A cysteine lies on one helix of the target, with an aspartate about a turn away on either side. The protein is a Shewanella transcriptional regulator of the TraR/DksA family, or possibly one domain of it.

Target sequence: MSTTHIRHELSELEANLRKEIGALPPFLEAIGEHYASLSLAELIDKLAQTPLADHPLFCQLNKLDAAFCQLDLGLYGLCSDCEAEIETERLSQDPTEQRCASCAEHYQHEHRHELRLTH

The binder is a 92-residue minibinder that starts as: MKLIRVIYKLLKKFKNSKAVKELPEILEEYDPYISDRIERQMIKYLQNGDYRHFYRLLRFIMEQYVQENPNSEDKEIVEEILEDLKEEVLSQ

Every structure here, and every verdict on whether binding rises, falls or holds, comes from computation rather than measurement. Each step mutates the incumbent, the best binder so far.

## Step 1: helix 4

Q: Which is predicted to bind more tightly, the R52→K + R59→Y variant or the incumbent?

A: The incumbent, which stays. One mutation keeps a positive charge and the other trades one for an aromatic ring. Neither design docks convincingly, so contacts cannot explain the difference.

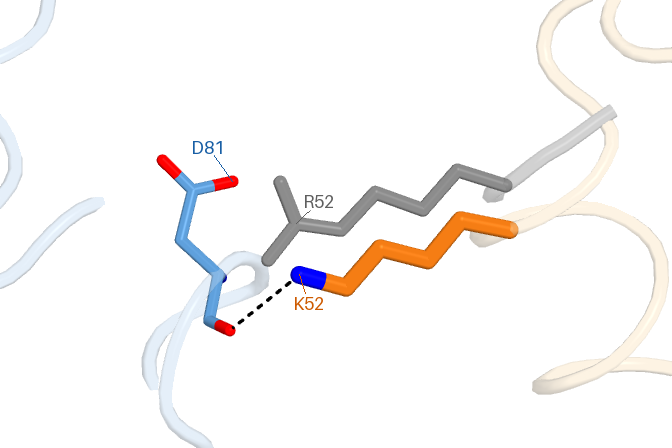
R52→K near target D81, with the old side chain gray, the new one orange and target residues blue. Throughout, dashed lines are the polar contacts of just the one model drawn; the text follows the consensus of the predictions, so the two can differ.

## Step 2: helices 3 and 4

Q: Does S35→R + R56→N damage predicted binding?

A: No, it improves greatly, and this variant becomes the incumbent. A credible pose appears, with binder N56 hydrogen-bonding to the backbone of target loop residues S80 and D81 and resting against E83. A short amide suits exposed backbone. Binder R35 makes no lasting contact, but the mutations arrive together, so neither can claim the gain.

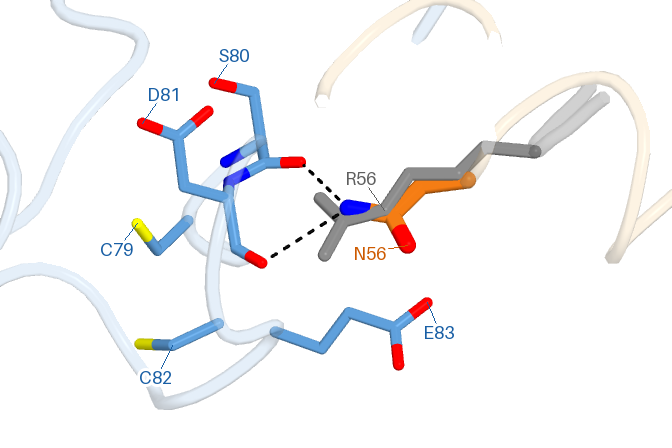
R56→N beside target S80, D81 and E83.

## Step 3: helix 1

Q: How does K2→R affect the computed favourability of binding?

A: It is essentially unaffected, and the incumbent keeps K2. Both side chains are positive, and neither holds a steady contact with the target here.

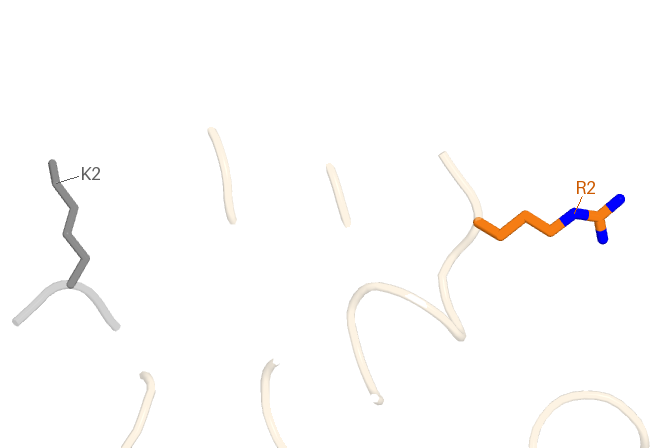
K2→R, with the old binder laid onto the new pose and no target residue close enough to draw.

## Step 4: helix 4

Q: Is the binder predicted to be worse after L57→E?

A: Yes, far worse, so L57 stays. The leucine only grazes target L73, yet the variant has no reliable pose. Its hydrophobic bulk may support the binder's own fold or this nonpolar edge of the interface, roles that suit a carboxylate poorly.

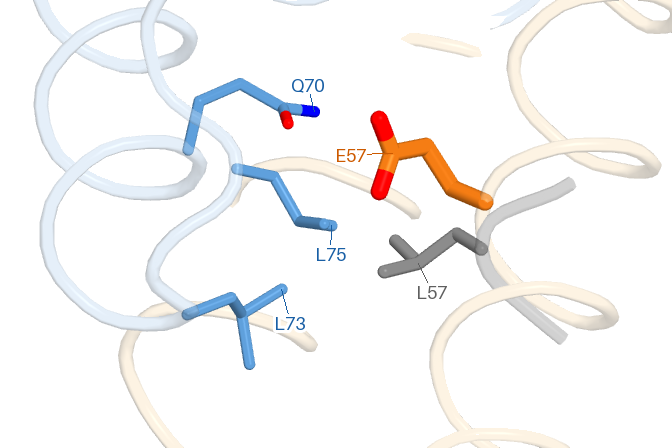
L57→E, laid onto the earlier pose, near target Q70, L73 and L75.

## Step 5: helix 3

Q: Between the R37→G variant and the incumbent, which has the tighter modelled binding?

A: The incumbent, by a wide margin. Binder R37 forms salt bridges with target D65 and D72 while lying against F68 and C69. Glycine offers neither charge nor packing surface and can weaken a helix, which plausibly explains why the docking becomes uncertain.

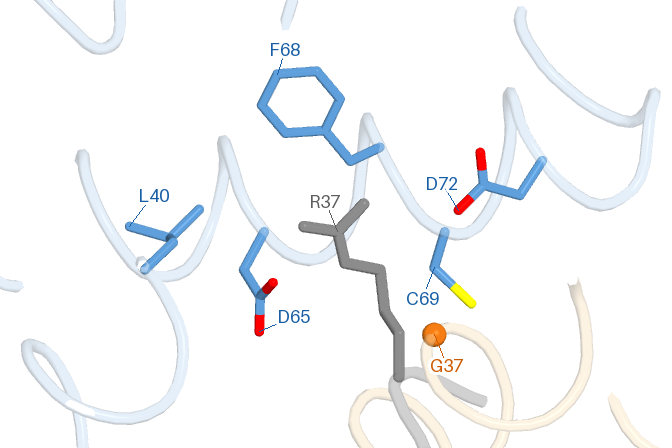
R37→G, laid onto the earlier pose, facing target D65, F68, C69 and D72.

## Step 6: helices 3 and 4

Q: Is Y45→R + R59→T expected to harm binding?

A: Yes, severely, and the pair is dropped. Binder Y45 brushes target A66 and Q98, while R59 forms a salt bridge with target E83. No dependable pose remains. Threonine cannot replace that charge pair, though either mutation could be responsible.

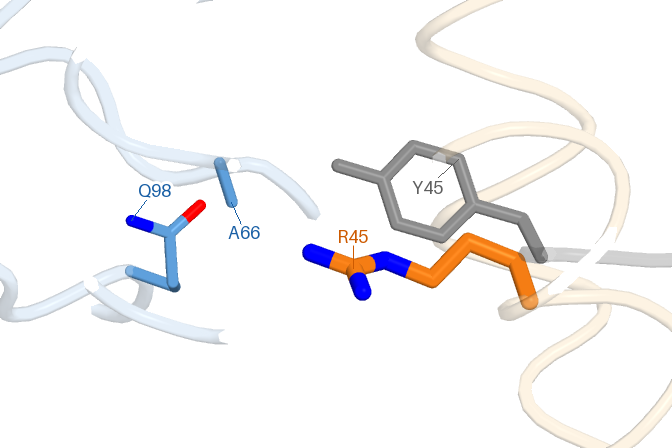
Y45→R near target A66 and Q98.

## Step 7: helices 3 and 4

Q: What does I34→V + L57→A do to the predicted favourability of binding?

A: It falls sharply, and the incumbent stands. Binder I34 rests against target D72, and L57 lightly meets target L73. Both mutations shrink hydrophobic side chains, and the pose becomes unreliable. Lost packing is a likely cause, but it cannot be assigned to one position.

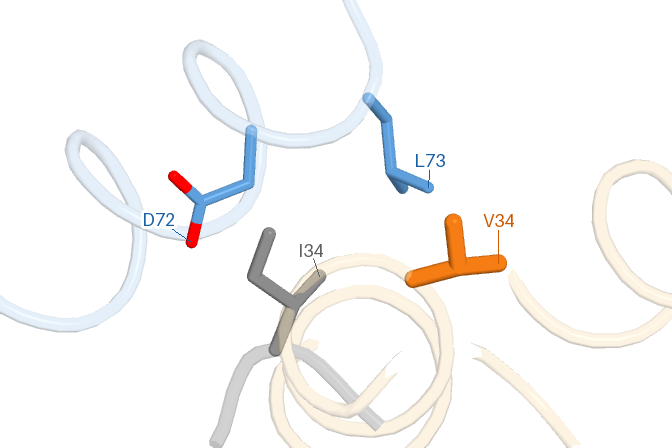
I34→V, laid onto the earlier pose, beside target D72 and L73.

## Step 8: helices 3 and 4

Q: Does Y45→E + F60→E make a worse binder in the model?

A: Yes, a much worse one, which is discarded. Binder F60 lies against target L73 and L75, and Y45 skims target A66 and Q98. With both rings gone, no convincing complex forms. Glutamates probably fit poorly beside leucines and on an already acidic site.

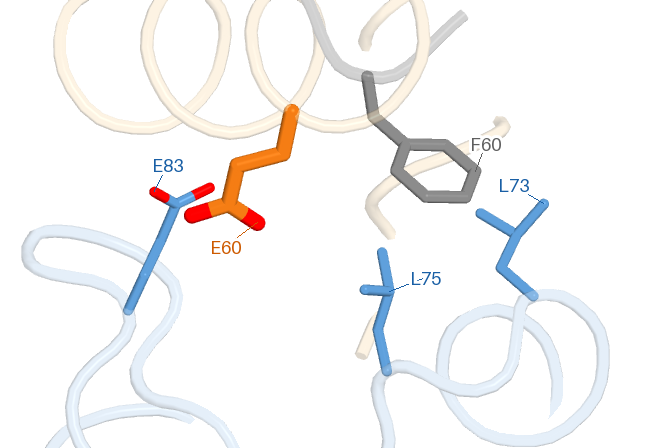
F60→E, laid onto the earlier pose, near target L73, L75 and E83.

## Step 9: helix 3 and a loop

Q: Compare R37→L + D50→Q with the incumbent: which is predicted to hold the target more tightly?

A: The incumbent, by far. Leucine cannot reproduce binder R37's salt bridges to target D65 and D72. Glutamine removes binder D50's likely repulsion from target D81, but also its salt bridge to target R99. The variant has no trustworthy pose to separate these effects.

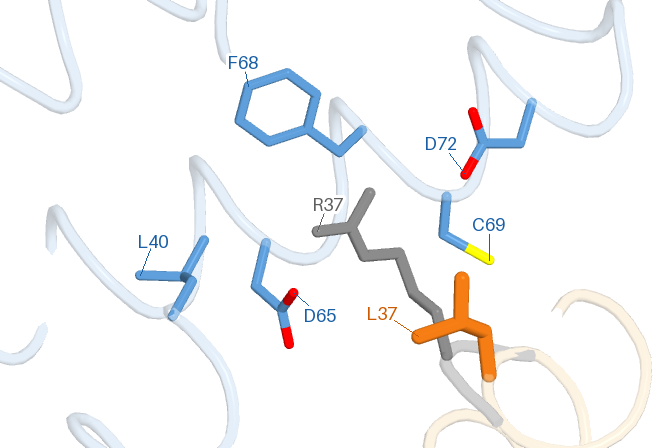
R37→L, laid onto the earlier pose, facing target D65, F68, C69 and D72.

## Step 10: helix 4

Q: Does F60→H damage computed binding?

A: No, it improves, and H60 joins the incumbent. Histidine keeps a ring against target L73 and L75 and adds a hydrogen bond to the L73 backbone. That pairing of packing and polarity may outweigh the loss, elsewhere, of binder K44's salt bridge to target D65.

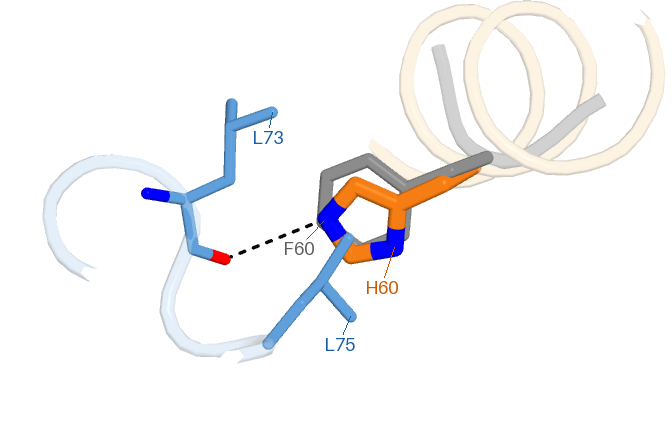
F60→H beside target L73 and L75.

## Step 11: helices 3 and 4

Q: How does the modelled favourability of binding respond to R40→A + N56→Q?

A: It drops steeply, and neither mutation is kept. Binder R40 touches target A41 and pairs with target D65, which alanine cannot reach. Glutamine keeps N56's amide but may be too long for the backbone bonds to target S80 and D81. The pose becomes uncertain, and either mutation could be the cause.

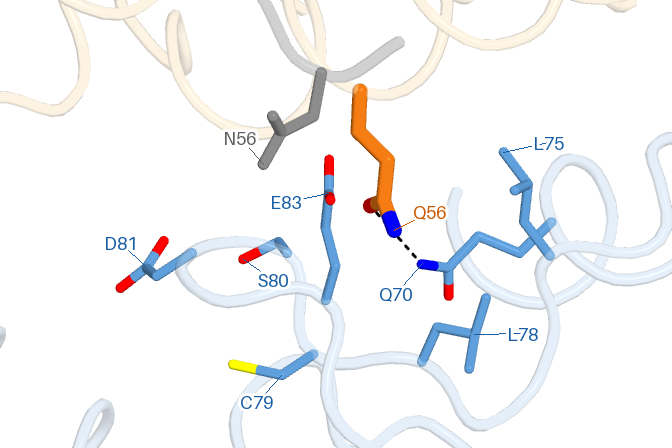
N56→Q near target S80, D81 and E83.

## Step 12: helices 3 and 4

Q: Is predicted binding worse after I38→T + M62→L?

A: Yes, so the incumbent stays. Binder I38 leans on target L73, whereas the smaller, more polar threonine meets target C69 instead. Binder Y30 also loses touch with L73. Thinner cover of that leucine may explain the result, although position 62, without steady target contact in either form, could act indirectly.

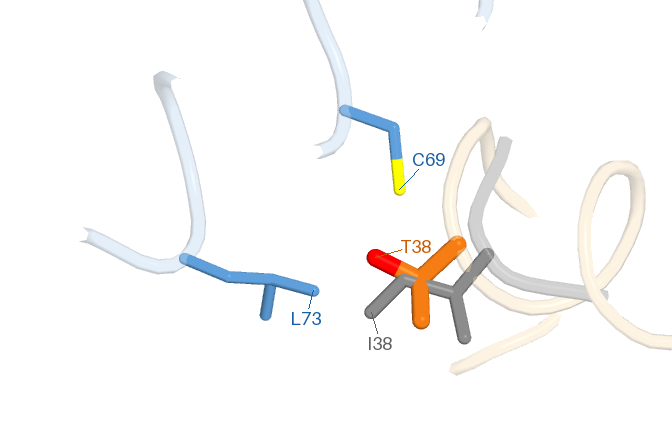
I38→T near target C69 and L73.

## Step 13: helix 3

Q: Which is expected to bind more tightly, the R37→I variant or the incumbent?

A: The incumbent, by a long way. Isoleucine still touches target C69 but gives up F68 and the salt bridges to D65 and D72. Binder Y30 and I34 lose their contacts with target L73 and D72 respectively, and H60 loses its backbone bond. Alongside glycine and leucine, this suggests the position needs arginine's charge and reach.

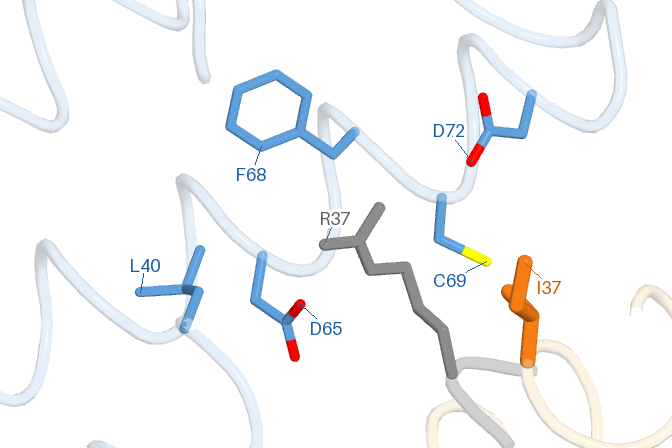
R37→I facing target D65, F68, C69 and D72.

## Step 14: helix 3 and a loop

Q: Does R40→I + D50→E hurt binding in the model?

A: Yes, badly, and the pair is set aside. Binder I40 loses the arginine's contacts with target A41 and D65. Binder E50 keeps the salt bridge to target R99 and adds a hydrogen bond to Y107, while binder H53 gains one to target D81. However, the pose shifts and binder R37 leaves target F68, C69 and D72, losses that apparently outweigh the gains.

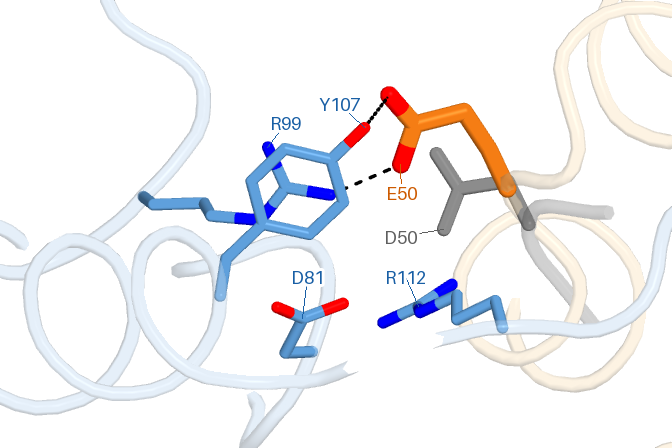
D50→E near target D81, R99 and Y107.

## Step 15: helices 1 and 3

Q: How does K9→L + K44→R affect the predicted favourability of binding?

A: It rises greatly, and both mutations enter the incumbent. Binder K44's hydrogen bond to target N62 gives way to R44 packing against that residue. Position 9 has no steady target contact before or after, but binder K2 gains a salt bridge to target D45. Helix 1 may settle differently, though the contacts do not show which mutation matters.

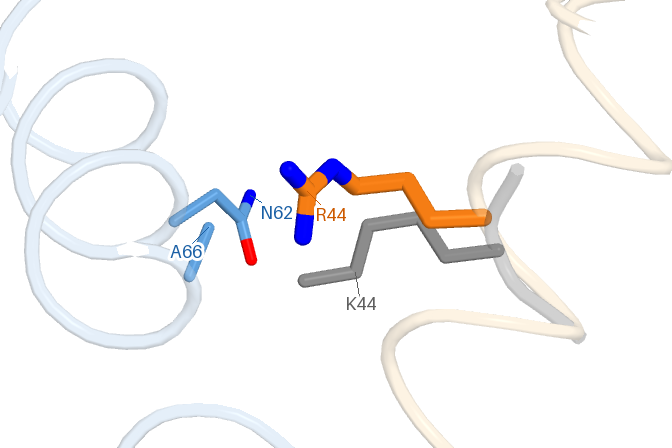
K44→R beside target N62 and A66.

## Step 16: helices 3 and 4

Q: Is the binder computed to be worse after R40→V + H60→Y?

A: Yes, far worse, and the incumbent is unchanged. Valine cannot supply binder R40's salt bridge to target D65. Tyrosine may crowd the spot where binder H60 now touches only target L75. With no credible pose, both explanations remain tentative.

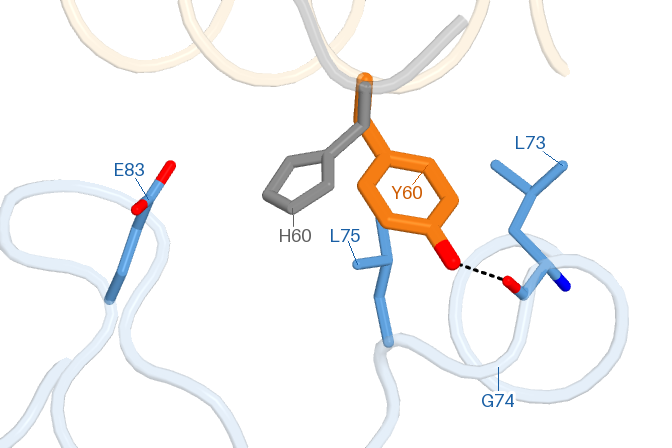
H60→Y near target L73, L75 and E83.

## Step 17: helix 4

Q: Which has the tighter predicted binding, the R59→S variant or the incumbent?

A: The incumbent, by a large margin. Binder R59 forms a salt bridge with target E83, while the short, neutral serine makes no lasting contact. This points to the charge pair as important, consistent with the losses when tyrosine or threonine appears here in double mutants.

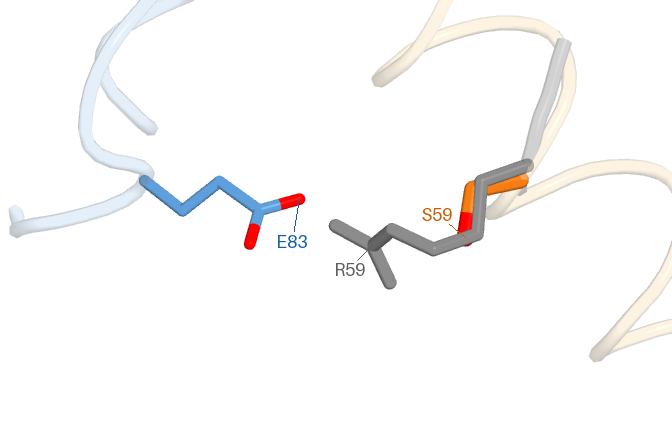
R59→S near target E83.

## Step 18: helix 3

Q: Does Q41→L damage modelled binding?

A: It does, and Q41 stays. Leucine keeps the packing against target A66 and C69 and adds Q70, but loses glutamine's hydrogen bond to target D65. The pose shifts, bringing binder Y33 to target D72 and binder I34 to target L73. Meanwhile binder Y30 leaves L73, and binder K2 and R37 lose their salt bridges to target D45 and D65 respectively. The amide probably helps hold helix 3 in register.

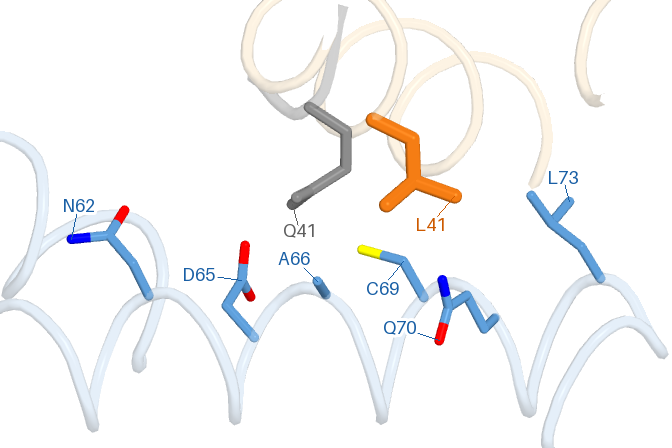
Q41→L near target D65, A66, C69 and Q70.

## What the target wants

The best design comes from step 15 and carries K9→L + S35→R + K44→R + R56→N + F60→H. It has a confident modelled interface and is predicted to bind far better than the start.

Final sequence: MKLIRVIYLLLKKFKNSKAVKELPEILEEYDPYIRDRIERQMIRYLQNGDYRHFYNLLRHIMEQYVQENPNSEDKEIVEEILEDLKEEVLSQ

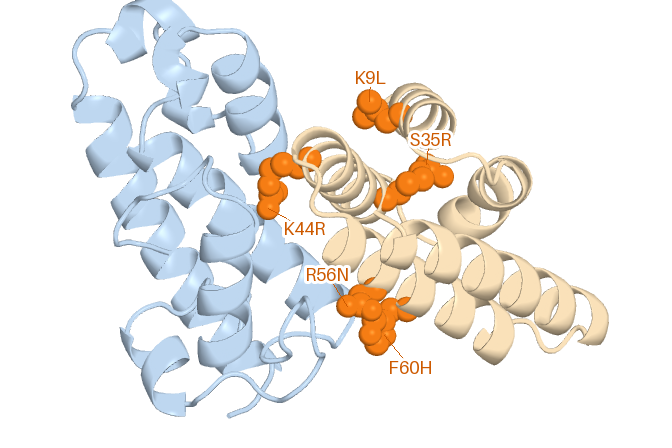
The final complex, with the target pale blue, the binder pale orange and side chains that differ from the start as orange spheres.

The predictions favor long, positive side chains facing the target's acids. Binder R37 spans target D65 and D72 while lying against F68 and C69, and binder R59 pairs with target E83. Single mutations support both. Binder R40 and Q41 also engage D65, and every variant replacing either fares worse, though R40 is never changed alone.

Around target L73 and L75, the predictions favor hydrophobic bulk at binder I38 and L57, with I34 nearby, and histidine over phenylalanine at position 60. The target's S80–D81 backbone appears to suit the short amide of binder N56. At the edges, binder D50 pairs with target R99, K2 with target D45, and R44 rests against target N62.

The predictions argue against shrinking the hydrophobic residues, placing glutamate beside the target's leucines, or trading charged and polar anchors for nonpolar side chains. New contacts do not appear to repay a shift that loosens binder R37's hold on the target's aspartates.